Fitting a minibinder to a histidine kinase from Nitrospinota

Greasy side chains and charged ones lie close together on this patch of a histidine kinase from Nitrospinota. A tryptophan, a valine and several isoleucines share the surface with lysine, arginine and glutamate, so a binder has to cover the nonpolar parts without cutting the charges off from water or a partner.

The target, possibly a single domain of the kinase, is: MKTPVHSISSEETIWRASQKMHEHQIGSLLVTDNGEYVGILTKTDLIYKVVEKGLEPRQTRVMDIMTQPVLSMDDQASAVEARDFMIDRNIQRLAVTRNGEIVGILSVKDLMSCLG

The starting minibinder, 67 residues long, is: MSKRKLSKDTIYFIYTLLYMFFNYDDYEDLSDIEKRALALAIELIEESENLTEKEFIEEFKKMFGIQ

A model of the two together, with the target as the first chain:
Amino acid sequence: MKTPVHSISSEETIWRASQKMHEHQIGSLLVTDNGEYVGILTKTDLIYKVVEKGLEPRQTRVMDIMTQPVLSMDDQASAVEARDFMIDRNIQRLAVTRNGEIVGILSVKDLMSCLG
Amino acid sequence: MSKRKLSKDTIYFIYTLLYMFFNYDDYEDLSDIEKRALALAIELIEESENLTEKEFIEEFKKMFGIQ
């Protein structure tokens, strides 16, 4: 059986996103557009963007703040592999999965600090 | 200074997110980025509502029915 993976349309509001996270007791949602995964949204993204930008949650769409596009890798990959992948792809954030579940997000900055 | 009053929807939104951090996560396991976001969010609420830290905690617990 697949562990519940929750998603939200990029066109939904961040208000709906927070309610869905709360309802299902999860800290992240995969973002879909026309049935395809186009990004990831975390509770950290929501709170940081609201604090920084003062956004109104019922008037702000997920697409306006989501981390996009987010490639992923398994959490058993090494930090060196993650760094090389992110540099090669010129991406700043990488979703981390375990058995198809989002367990975290890496930034290239965090990896450089850790490896450095 | 001018009063930047958050809307009730924005306040509830922030409280809901904070609840998820404190109820679903161990603070000690949070990244520095996450801890900073939490601190800024708490400061934003306290400033908007003129709350002390203790009053913030009491309001937070009341909103979500926490003992």

Every structure and every effect on binding here is computed, a judgment from a modelled interface and not a measurement. The binder meets the target mainly through two helices, and each mutant is built on the best design so far and compared with it.

What happens with glycine in place of the binder's Asp9 and tyrosine in place of Leu17? Prediction: computed binding drops sharply. Asp9 originally forms a salt bridge with target Arg58 and touches Trp15, while Leu17 rests against target Lys43, Leu46 and Ile47. The mutant has no reliable placement. Either the lost charge or crowding by the larger ring could be responsible.

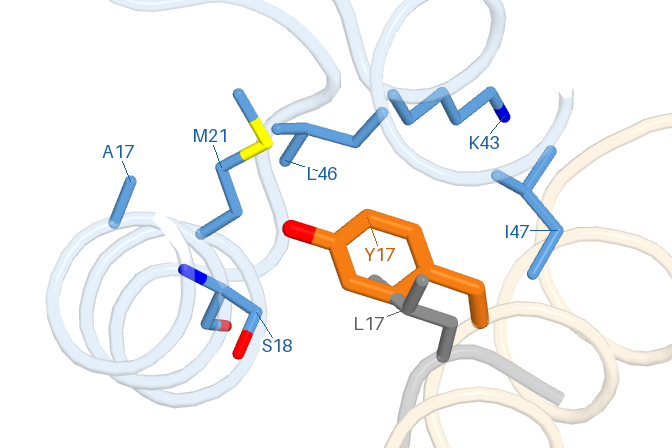
Tyrosine (orange) in place of Leu17 (gray), with target residues including Lys43, Leu46 and Ile47 in blue. These views use one predicted model apiece and draw its polar contacts as dashes; the text counts only contacts that most of the models share.

How about threonine in place of Tyr24, on the first helix? Prediction: the mutation is neutral. Tyrosine hydrogen-bonds to the backbone of target His22 and lies against Gln25, whereas threonine only grazes target Lys43. The ring's contacts seem dispensable.

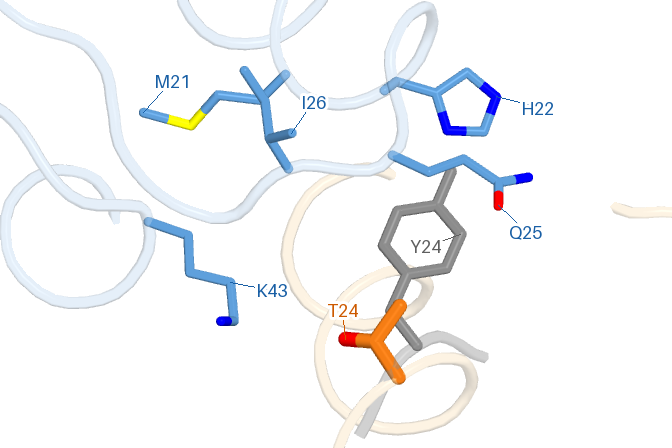
Threonine in place of Tyr24, near target His22, Gln25 and Lys43.

What does tryptophan in place of Leu38 do to the second helix? Prediction: it impairs binding. Leucine just brushes target Ile47, and tryptophan finds no lasting contact. Binder Phe21 also loses target Thr44, suggesting that the added bulk disturbs neighboring packing.

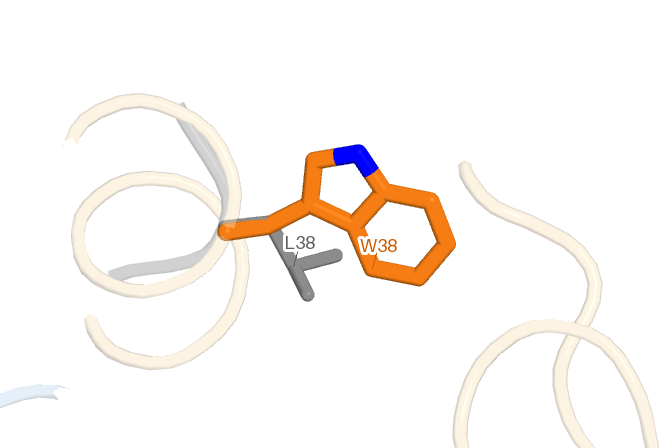
Tryptophan in place of Leu38, with the old binder overlaid on the new pose and no target residue close enough to draw.

And arginine in place of Phe13? Prediction: a far weaker binder is expected. This first-helix ring nestles among target Ile14, Trp15, Ser18, Leu46, Val50 and Pro57. With arginine, no convincing pose emerges, probably because a charge is costly to bury in such a nonpolar pocket.

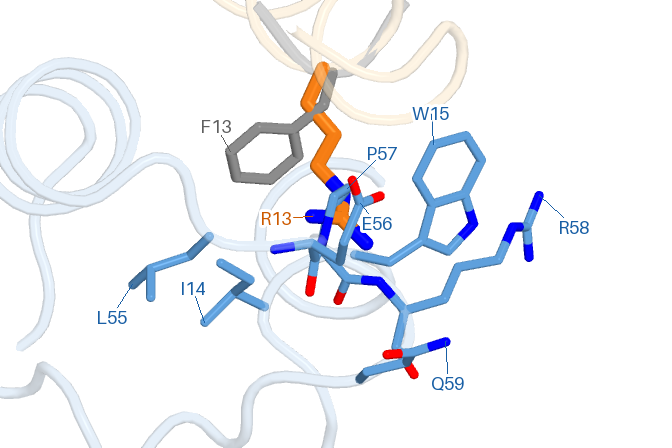
Arginine in place of Phe13, overlaid on the earlier design's pose near target Ile14, Trp15 and Pro57.

What about serine in place of Met1, at the binder's tip? Prediction: computed binding goes up. Neither residue keeps a hold on the target, so the contacts offer no explanation. This mutant becomes the best design so far.

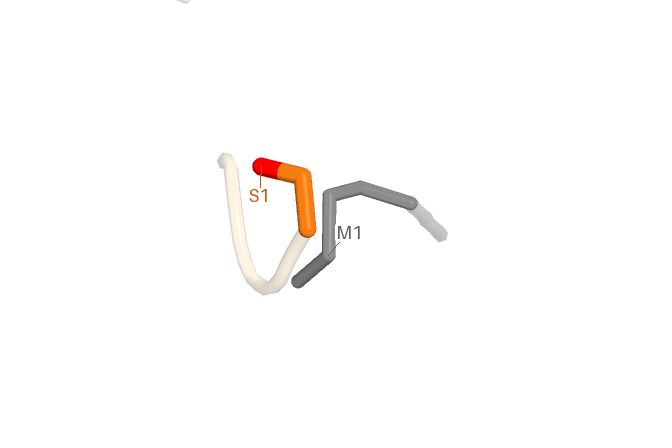
Serine in place of Met1, with no target residue near enough to show.

How does the first helix respond to threonine in place of Tyr19? Prediction: the mutation is strongly deleterious. Tyrosine leans on target His22, and the mutant cannot be placed with confidence. Short, branched threonine may fail to reach the histidine, and it is also a poor helix former.

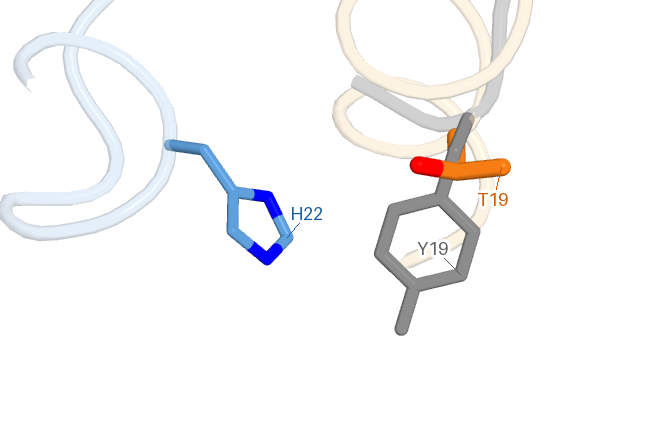
Threonine in place of Tyr19, beside target His22.

What comes of combining leucine in place of Ile14, leucine in place of Met20 and glutamate in place of Arg36? Prediction: the trio is expected to enhance affinity. Binder Leu14 reaches target Val50, which the isoleucine no longer touches steadily in the best design so far. Leu20 keeps target Met21 and trades His22 for Gln25 and Lys43. On the second helix, Glu36 hydrogen-bonds to target Tyr48, where arginine had no stable partner, although binder Glu34 loses its bond to target Thr44. The credit cannot be divided, and all three mutations carry forward.

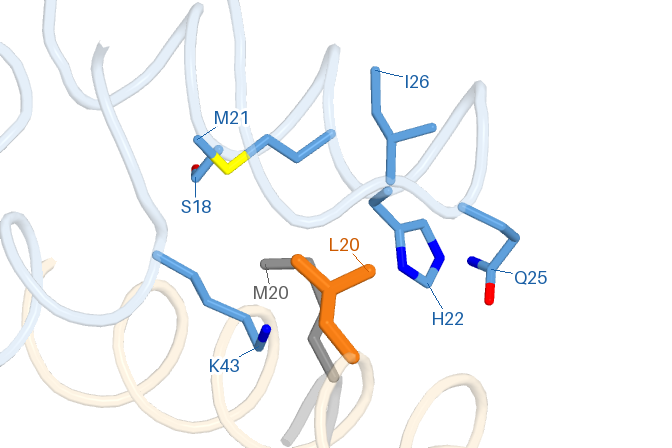
Leucine in place of Met20, among target Met21, His22, Gln25 and Lys43.

What if the binder takes serine in place of Tyr12, glutamine in place of Tyr24 and glycine in place of Ala37? Prediction: computed binding is essentially unchanged. Position 12 lets go of target Trp15, and position 37 loosens its grip on target Ile47 and Tyr48. Where Tyr24 only skimmed target Gln25, glutamine hydrogen-bonds to Lys43 and the backbone of Gln25 and Ile26. Gains and losses may cancel, and the set is not kept.

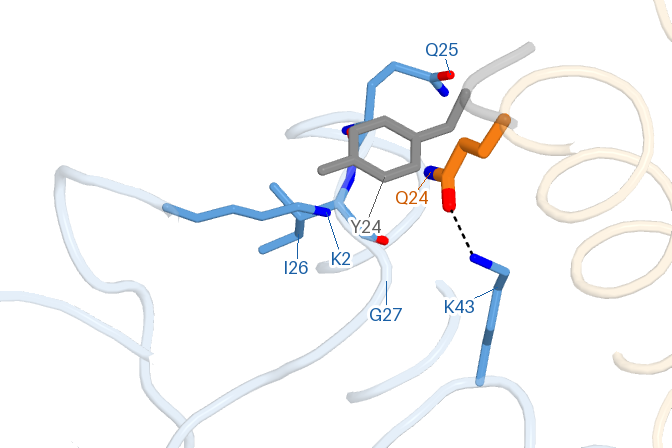
Glutamine in place of Tyr24, near target Gln25, Ile26 and Lys43.

How does tryptophan in place of Arg4 fare alongside leucine in place of Tyr12? Prediction: the pair is expected to reduce affinity. Loop position 4 swaps a glancing contact with target Val51 for one with Gly54, and Leu12 still covers target Trp15. Binder Ile33 loses its backbone hydrogen bond to target Tyr48, which may contribute, but neither mutation can be singled out.

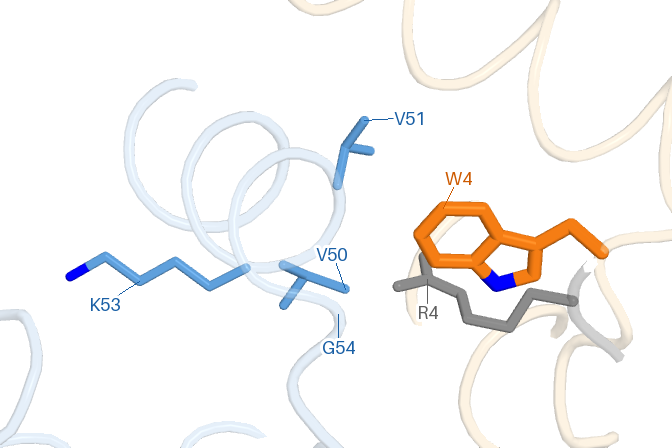
Tryptophan in place of Arg4, near target Val51 and Gly54.

What about proline in place of Ala37? Prediction: computed binding goes down. Alanine fits against target Ile47 and Tyr48, while proline makes only faint contacts, and binder Ile33 comes away from Tyr48. Proline lacks the backbone hydrogen that a helix relies on, so it may distort this stretch in a way the earlier glycine does not.

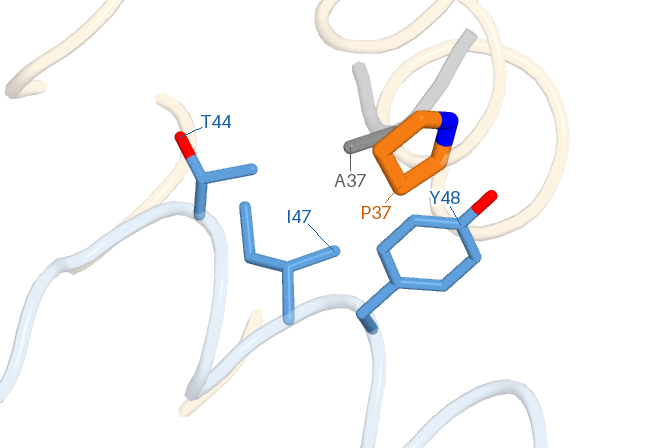
Proline in place of Ala37, facing target Thr44, Ile47 and Tyr48.

And threonine in place of Ile33, a turn earlier on that helix? Prediction: no real effect on binding. The backbone hydrogen bond to target Tyr48 goes, but the similarly branched threonine still sits against the ring. That bond alone does not appear decisive.

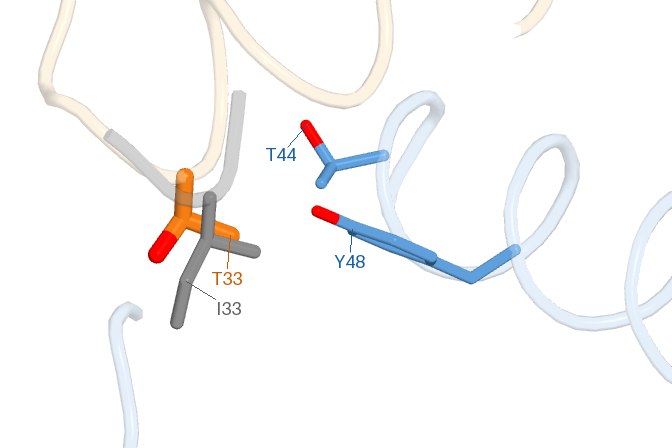
Threonine in place of Ile33, near target Thr44 and Tyr48.

What is the effect of leucine in place of Ala41? Prediction: this mutant is expected to be a weaker binder. Leucine presses on target Ile47, which alanine scarcely reaches. However, binder Leu17, Leu20 and Ile33 lose contact with target Ser18, Gln25 and Tyr48, respectively. The larger side chain may shift both helices.

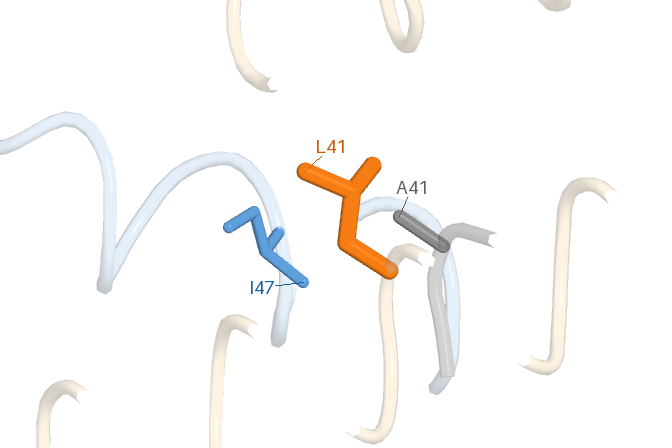
Leucine in place of Ala41, next to target Ile47.

How about serine in place of Thr52, in a binder loop? Prediction: binding is severely impaired. Neither residue has a regular target contact. Elsewhere, binder Leu40 leaves target Val51, and the backbone of binder Asp29 gains a hydrogen bond to target Lys109. These shifts do not account for so large a loss.

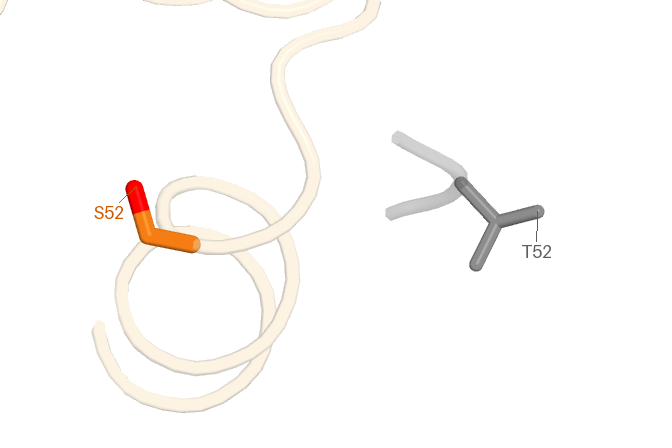
Serine in place of Thr52, with the old binder overlaid on the new pose and no target residue within drawing range.

What follows from glutamine in place of Phe21? Prediction: computed binding falls steeply. The first-helix ring spans target Lys43 and Ile47, but glutamine keeps only the lysine. Binder Thr10 also loses target Glu56 and Pro57, although Leu14 picks up target Ile47 and Val51. A polar amide is probably poor cover for the isoleucine.

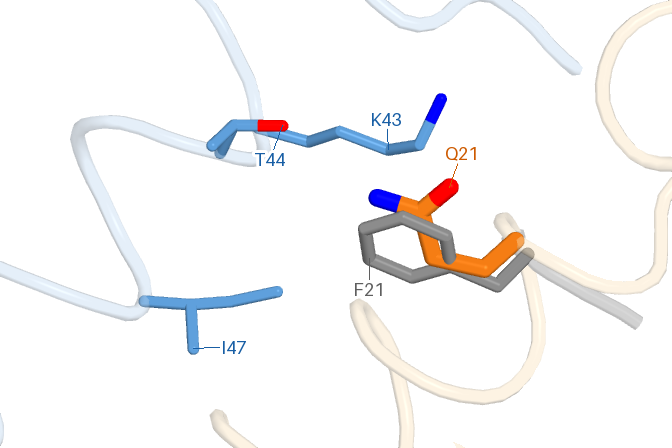
Glutamine in place of Phe21, near target Lys43, Thr44 and Ile47.

What about isoleucine in place of Asn23 together with isoleucine in place of Leu38? Prediction: the combination is beneficial. Position 23 exchanges a hydrogen bond to target Gln25 for nonpolar contact with the same residue, while position 38 stays off the target. Better packing at the interface or within the binder could be the reason. Both mutations join the best design so far.

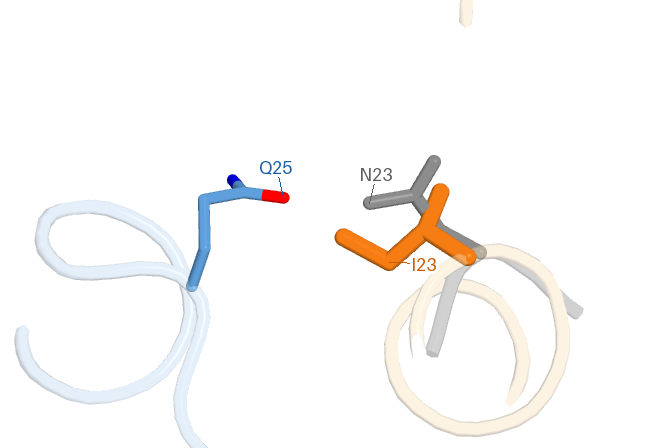
Isoleucine in place of Asn23, beside target Gln25.

How does leucine in place of Tyr24 compare? Prediction: it improves binding and is kept. Tyrosine now hydrogen-bonds to target Lys2 and touches Gln25 and Ile26. Leucine gives up Lys2 but holds the other two, and binder Phe21 regains target Thr44. A medium-sized nonpolar group may suit this loop, though the neutral threonine and glutamine mutants lacked the neighboring Ile23.

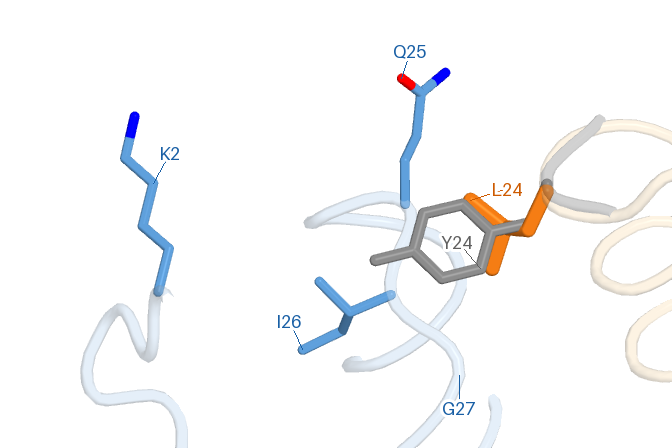
Leucine in place of Tyr24, near target Lys2, Gln25 and Ile26.

This mutant is the best overall, with a confidently modelled interface and far better predicted binding than the start. It carries Ser1, Leu14, Leu20, Ile23, Leu24, Glu36 and Ile38.

Its sequence is: SSKRKLSKDTIYFLYTLLYLFFILDDYEDLSDIEKEAIALAIELIEESENLTEKEFIEEFKKMFGIQ

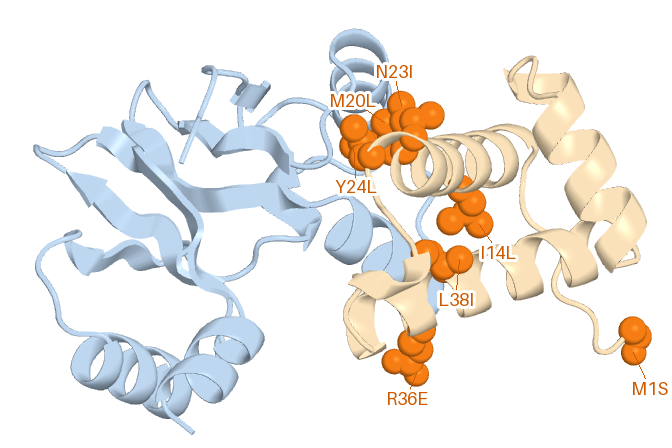
The whole final complex, with the target pale blue, the binder pale orange and the side chains that differ from the start as orange spheres.

For this target, the predictions favor a largely nonpolar first helix with three aromatic anchors: Phe13 in the target's Ile14, Trp15 and Val50 pocket, Tyr19 against target His22, and Phe21 across target Lys43 and Ile47. Binder Leu14, Leu17, Leu20 and Ile23 add aliphatic cover, though none is tested alone, and leucine is favored at position 24, against target Gln25 and Ile26.

Around that core, the best model pairs binder Asp9 and Asp25 with target Arg58 and Lys43, and hydrogen-bonds binder Ser7 and Thr10 to target Glu56 and binder Glu36 to target Tyr48. On the second helix, the predictions favor small side chains at 37 and 41, close to target Ile47. They argue against arginine at 13, threonine at 19, glutamine at 21, proline at 37, extra bulk at 38 or 41 and, for reasons the contacts leave open, serine at 52.